The target was a YlbF family regulator from Halanaerobium: MSKISEKAQELGQLLINSEEYLKMEKAEESLENDEKAVEMLNNFEEKQQEFANDRSNQELRTELQSLQKEMLKNDKINNYFQTQQQFGKLMDTINHEISHILNPDQGCCSSDEGCCS

The starting binder was a nanobody (VHH): QVQLQESGGGLVQPGGSLRLSCAASGLTGRIDEMGWFRQAPGKEREFVAMIDLSYGKADYADSVKGRFTISRDNGKNTVYLQMDSLKPEDTAVYYCAALVEFPRRKGGSFGLWSWGQGTQVTVSS

Here is the predicted structure of the unmutated complex.
């Protein structure tokens, strides 16, 4: 196993023990154990597949947007997305640290927060 | 949330061309598809073009086939819409849309749609 691979595994262990990861894991578990929330996700995915096969169908698009709006009002689903965003921010920070070292002349600009995250 | 920023709109004469771009930014899951919808005054938002970011397969509304080309920028979450042979009927606000997927513990994934604020395209003599 290379030195780089060993360090990647160490980072992975730190990530799975991070507050962000543990909150995301707990939120996902809470979501998957809620039958109503899971039903909403399944209904949305069925409608998304119908839309993918008929993208010019405006009624399907409108239904899908309404289902998404209702789905995001569910506390378990909304909390899951909030924790996903927080873990994504942690991952984005890691990626920027690596990218900065590999490409030091690109500066520190990222997403919509200007130069640095 | 994924944030989508459109650019490249403007005023052009019939028969002219424009190139729209859309860049996704923010804290994202994996973007599965990106594309364009448009809304003319007094009409409902309608599909224009969509591209799968993994495989590059494009899909077009019948009304724009052969005139519009969607493409992606490898290594970036950015798509382009090359609009040629523009007609007055193409006048609309063009919205970028992205399907962002999130994994599920029991396998598969589910997606959520994100939309941009739109860019105006006006085709007029």
């Amino acid at each position: 196993m290379s030195k780089i691979s060993e360090k990647a595994q160490e980072l992975g262990q730190l990530l799975i023990n991070s507050e962000e990861y543990l909150k995301m894991e707990k939120a996902e578990e809470s979501l998957e154990n809620d039958e109503k929330a899971v039903e909403m996700l399944n209904n949305f995915e069925e409608k998304q597949q119908e839309f993918a096969n008929d993208r010019s169908n405006q009624e399907l698009r409108t239904e899908l947007q309404s289902l998404q709006k209702e789905m995001l009002k569910n506390d378990k689903i909304n909390n899951y997305f909030q924790t996903q965003q927080q873990f994504g921010k942690l991952m984005d920070t890691i990626n920027h640290e690596i990218s900065h070292i590999l490409n030091p002349d690109q500066g520190c600009c990222s997403s919509d927060e200007g130069c640095c995250s | 949330q994924v944030q989508l920023q459109e650019s490249g709109g403007g005023l052009v004469q019939p028969g002219g061309s424009l190139r729209l771009s859309c860049a996704a930014s923010g804290l994202t899951g994996r973007i599965d598809e990106m594309g364009w919808f448009r809304q003319a005054p007094g009409k409902e938002r309608e599909f224009v073009a969509m591209i799968d970011l993994s495989y590059g397969k494009a899909d077009y509304a019948d009304s724009v086939k052969g005139r519009f080309t969607i493409s992606r920028d490898n290594g970036k979450n950015t798509v382009y819409l090359q609009m040629d042979s523009l007609k007055p009927e193409d006048t609309a606000v063009y919205y970028c849309a992205a399907l962002v997927e999130f994994p599920r513990r029991k396998g598969g994934s589910f997606g959520l749609w994100s939309w941009g604020q739109g860019t105006q395209v006006t085709v007029s003599s």

The site was largely helical. The binder's CDR3 loop covered target L41, Y80 and F81 and reached the acidic E25, E28, E32 and E45. CDR1 lay by target K89 and D92, while the framework met target F51, R55 and R61. Numbering runs sequentially along each chain, without an antibody scheme. All structures and effects on binding here were computed, so they are plausible estimates rather than measurements. Each candidate was made from the best design so far, called the parent, and every replacement was in the binder.

Once W113I was made, the binder was predicted to grip the target more tightly than the parent did. The CDR3 tryptophan had rested against target Q48 and F51, hydrogen-bonding to Q48. Isoleucine instead met target F44 and L64 and kept the backbone hydrogen bond to Q68. The smaller, branched side chain may have fitted these hydrophobic neighbours better. W113I was carried forward.

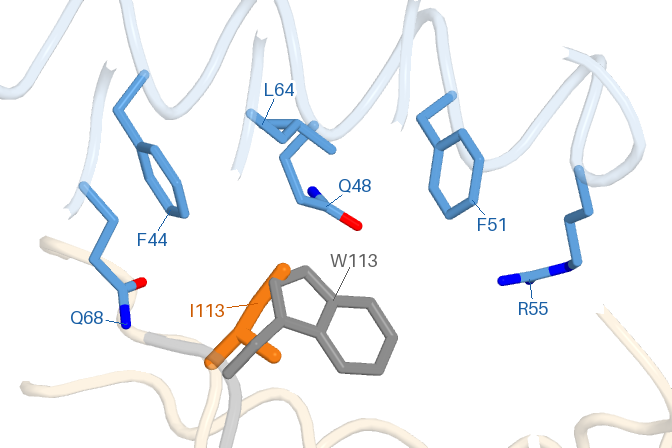
W113I among target F44, Q48, F51, L64 and Q68, with the old side chain gray, the new one orange and target residues blue. The close-ups each come from a single predicted structure, whose polar contacts are dashed; the text goes by what most predictions agree on, which may be fewer bonds.

For the candidate carrying G26Y, G111S and L112F, modelled association was disfavored relative to the parent. Binder Y26 found no stable partner, S111 hydrogen-bonded to target E45, and F112 kept target Q68 and F81 but lost L72. Binder T28 also came away from target Q84 and G88. The lost packing may have outweighed the new bond, and the parent stayed.

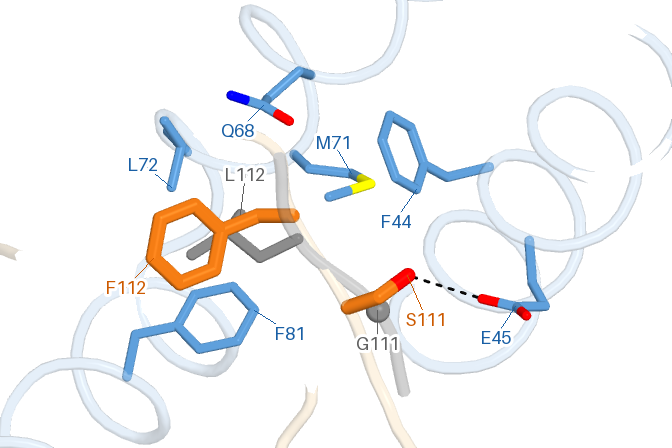
L112F and G111S beside target E45, Q68, L72 and F81.

With E101R, F102Y and F110I, predicted affinity was essentially unaltered. Binder R101 turned a likely repulsion from target E45 into a salt bridge, and Y102 kept the phenylalanine's partners. Binder I110 gave up target L31 and E32 while gaining F81, and binder K106 lost its salt bridge to target E32. Gains and losses seemingly cancelled, and nothing was kept.

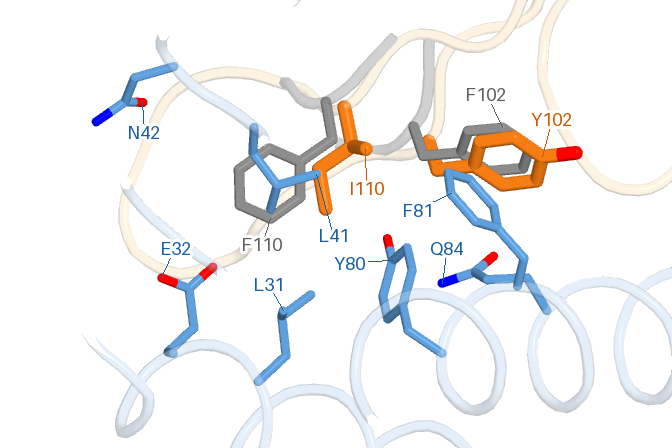
F110I and F102Y with target L31, E32, L41, Y80, F81 and Q84.

After T28P, the binder was expected to hold the target more loosely than the parent did. Proline in this CDR1 position still touched target Q84, Q85 and G88, but could not donate threonine's hydrogen bond to the Q84 backbone. That loss was the likely cost, and threonine stayed.

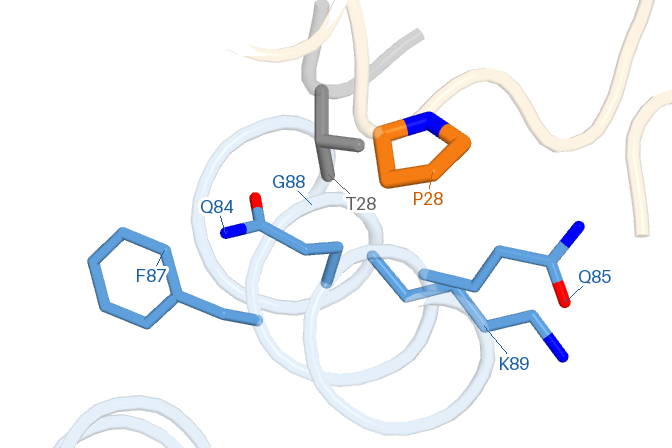
T28P against target Q84, Q85 and G88.

For G26I, F102Y and L112E together, computed association was strongly disfavored. The candidate could not be placed reliably on the target, so no new contacts could explain the result. In the parent, L112 lay against target Q68, L72 and F81, and putting a charge in that largely nonpolar spot was plausibly expensive. The set was dropped.

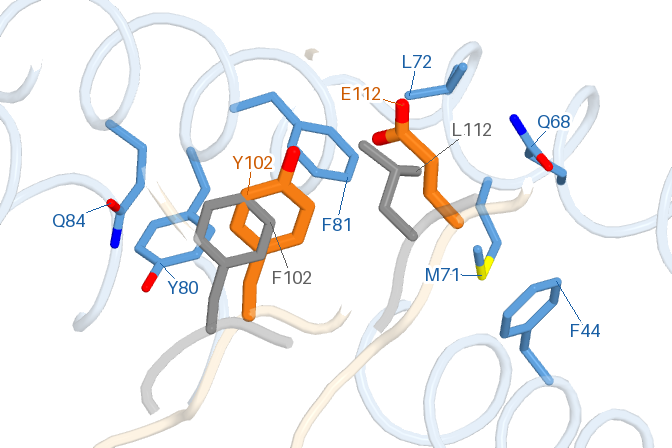
L112E and F102Y with target Q68, L72, Y80, F81 and Q84.

F102Y alone compromised predicted affinity and was not kept. The ring still met target Y80, F81 and Q84, so its own contacts did not explain the decline. Elsewhere, binder P103 gained a backbone hydrogen bond to target Y80, and binder K106 lost its salt bridge to target E32. The previous candidate's larger fall thus probably involved G26I or L112E too.

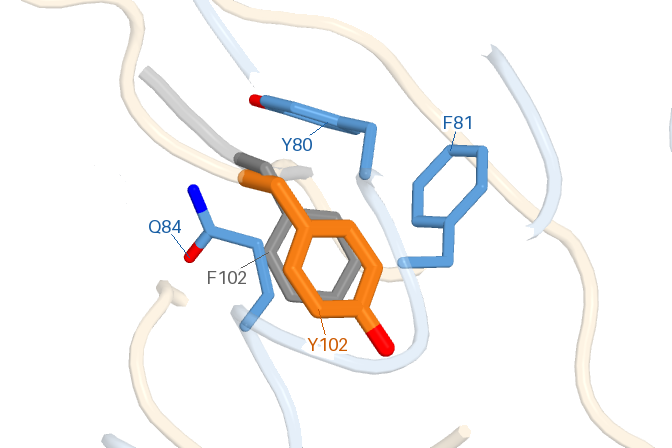
F102Y beside target Y80, F81 and Q84.

Once G111Y was made, the modelled grip was looser than the parent's. Glycine had only grazed target F44, E45, M71 and F81, whereas tyrosine leaned on Q48 and formed a backbone hydrogen bond to it. The binder shifted, gaining CDR3 contacts but losing those of its T28 and the salt bridge from its D59 to target R55. Accommodating the ring apparently cost more than it returned, and the parent stood.

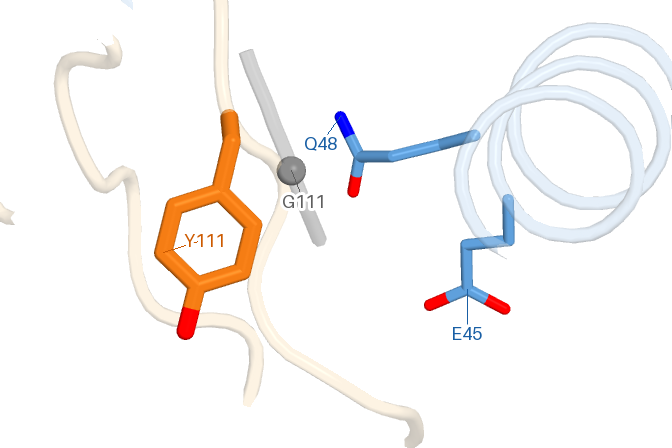
G111Y near target E45 and Q48.

For the candidate carrying R30M, F110I and G111Y, predicted association was favored over the parent. Binder M30 reached target Q85, where arginine had lacked a steady partner. Binder I110 kept target L41 and exchanged L31, E32 and Y80 for F44, E45 and F81, while binder Y111 again engaged target Q48. The pose shifted, bringing binder L27 and F102 against target Q85.

Since G111Y had lost on its own, its effect may have depended on its company, with the smaller side chain at 110 perhaps suiting the shifted loop. No single replacement could be credited, and all three entered the new parent.

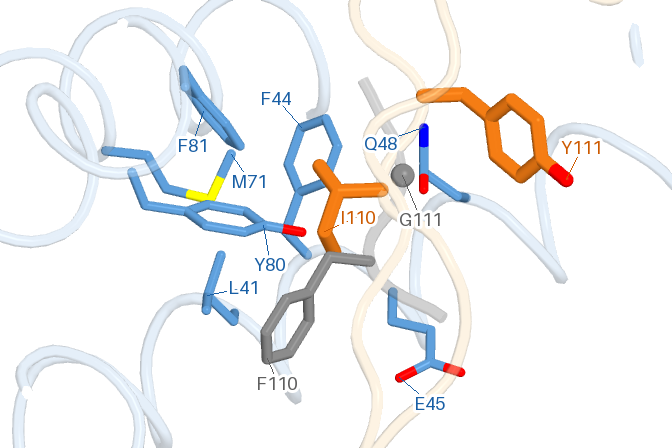
F110I and G111Y among target L41, F44, E45, Q48 and F81.

G29S, F102Y and P103V left computed affinity about unchanged. Where glycine had only brushed target D92, binder S29 hydrogen-bonded to it and to the G88 backbone. Binder Y102 gained a hydrogen bond to target Q85 as binder Q1 lost its own, and V103 preserved proline's backbone bonds to target Y80 and Q84. New polar bonds often merely replace bonds to water, which may have happened here. The parent was retained.

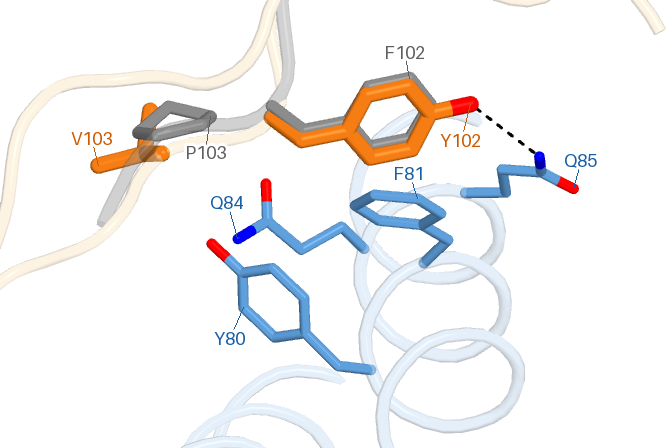
F102Y and P103V beside target Y80, F81, Q84 and Q85.

With L27M, G108L and S109G in place, the binder was predicted to hold on less tightly. Binder M27 added target G88 to leucine's partners, L108 reached target Q49, and G109 made backbone hydrogen bonds to target E45 and Q48, which serine had hardly touched. These gains did not explain the outcome, though moving a glycine could have changed the loop's preferred shape. None was kept.

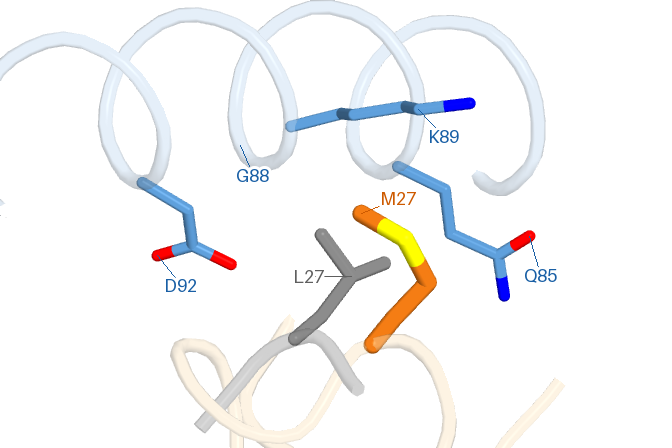
L27M with target Q85, G88, K89 and D92.

For R104N, modelled association was heavily disfavored relative to the parent. This CDR3 arginine had formed salt bridges with target E32 and E45, lain along L41 and hydrogen-bonded to N42. Short, neutral asparagine only skimmed target E45 and Y80. This acidic region appeared to need both reach and positive charge, and arginine stayed.

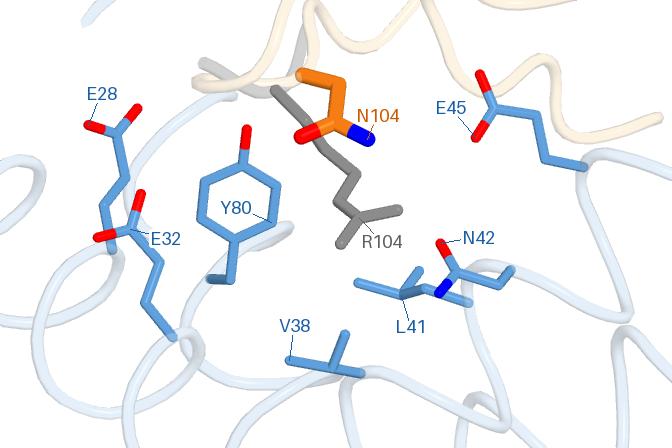
R104N among target E32, L41, N42, E45 and Y80.

L27N, R105Y and I110T severely compromised predicted affinity and were discarded. Binder Y105 still touched target E28 but lost arginine's salt bridges to E25 and E28, and neighbouring binder R104 lost its bridge to target E32. Binder N27 and T110 kept their partners and added hydrogen bonds, though T110 put a hydroxyl beside hydrophobic target L41, F44 and F81. Lost charge and lost nonpolar surface could both have contributed.

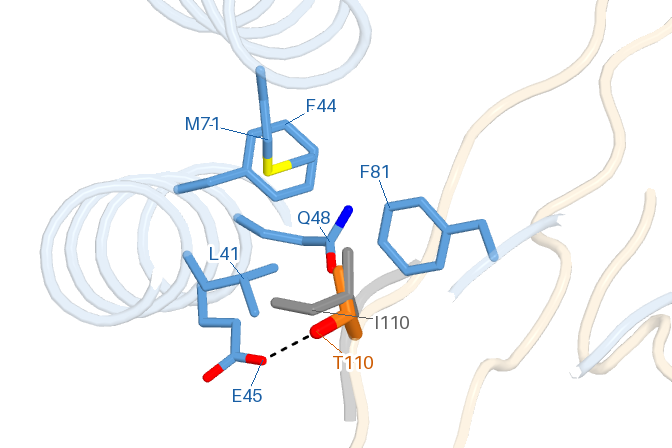
I110T against target L41, F44, E45 and F81.

Once L27K, E33K and S109G were made, the expected grip was far looser than the parent's. Binder K27 kept target Q85 but left K89, K33 lost glutamate's salt bridge to target R55, and position 109 remained marginal. Both lysines replaced residues that had faced positive target side chains, so repulsion was a reasonable, unproven explanation. The parent stayed.

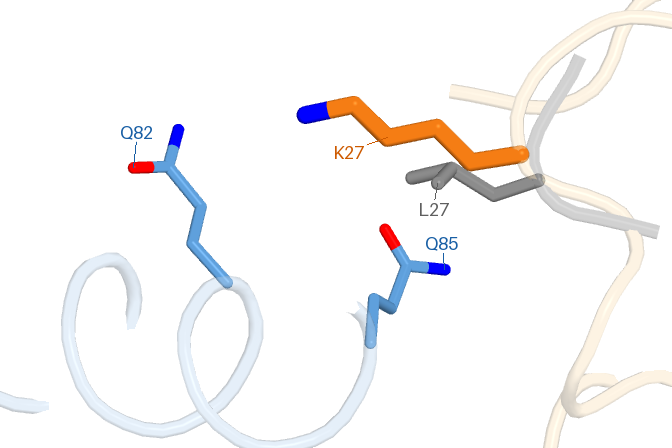
L27K near target Q82 and Q85, with the old binder superimposed on the new pose.

For the candidate carrying F102Y, P103S and G108S, computed association was on par with the parent, which was retained. Binder Y102 again hydrogen-bonded to target Q85, while binder S108 lost glycine's backbone bond to target E45. Binder S103 kept the bonds to target Y80 and Q84, suggesting that this position worked mainly through its backbone.

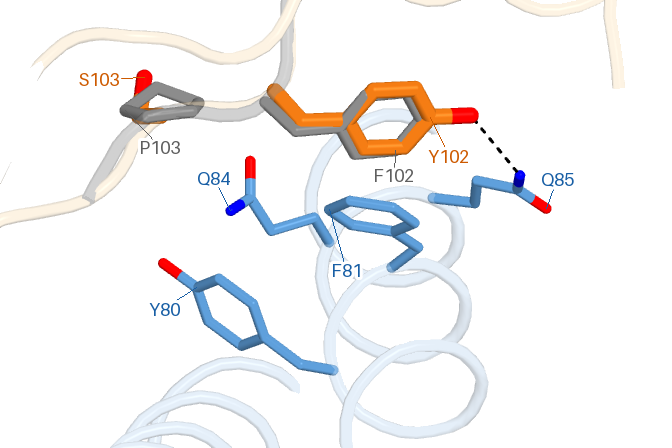
F102Y and P103S with target Y80, F81, Q84 and Q85.

G29S alone left predicted affinity much as it was. Serine again turned a glancing contact into hydrogen bonds with target D92 and the G88 backbone, and binder D59 regained its salt bridge to target R55. The cost of shedding water may have offset these gains, and the replacement was not adopted.

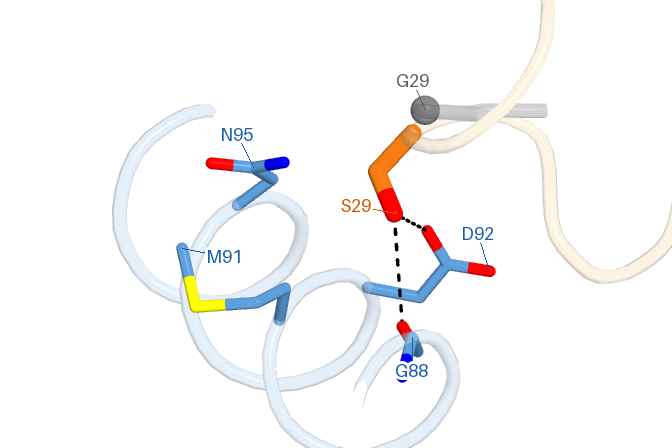
G29S beside target G88 and D92.

After L27Y, G107S and L112F, the binder was predicted to grip far more loosely. Binder F112 added target M71 and L72, and position 107 remained peripheral, but Y27 only brushed target Q85 and K89, where leucine had sat closely. Binder M30 and F102 also lost target Q85. The larger rings may have disturbed the fit along that helix, and the set was rejected.

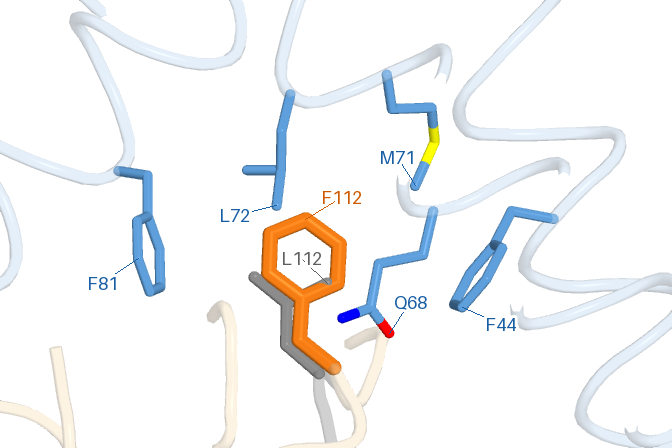
L112F among target F44, Q68, M71, L72 and F81.

The best design overall carried R30M, F110I, G111Y and W113I. It was predicted to bind far better than the starting nanobody, with a confidently modelled interface.

Its sequence was: QVQLQESGGGLVQPGGSLRLSCAASGLTGMIDEMGWFRQAPGKEREFVAMIDLSYGKADYADSVKGRFTISRDNGKNTVYLQMDSLKPEDTAVYYCAALVEFPRRKGGSIYLISWGQGTQVTVSS

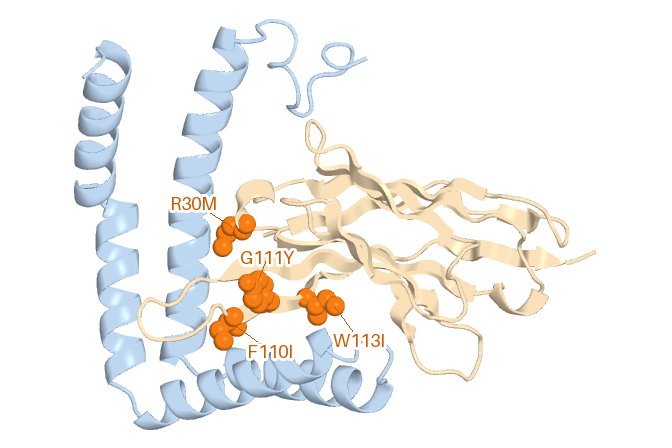
The final complex, with the target pale blue, the binder pale orange and side chains changed from the start as orange spheres.

Against this target, the predictions favored long, positive CDR3 side chains facing target E25, E28, E32 and E45. The evidence was direct for binder R104 and suggestive for R105. Around target L41, F44 and F81, they favored aliphatic binder I110, L112 and I113, although only I113 was tested alone. Phenylalanine sufficed at binder 102, position 103 tolerated side chains that preserved its backbone bonds, and Y111 was favored only alongside M30 and I110. In CDR1, the preferred arrangement put nonpolar L27 and M30 against target Q85 and acidic E33 opposite target R55, beside framework contacts with target F51 and R61.

The predictions argued against removing the CDR3 arginines and, less certainly because the replacements came in groups, against lysines facing target R55 or K89 and charged or aromatic residues at binder 27 and 112. Extra hydrogen bonds alone did not reliably improve predicted binding.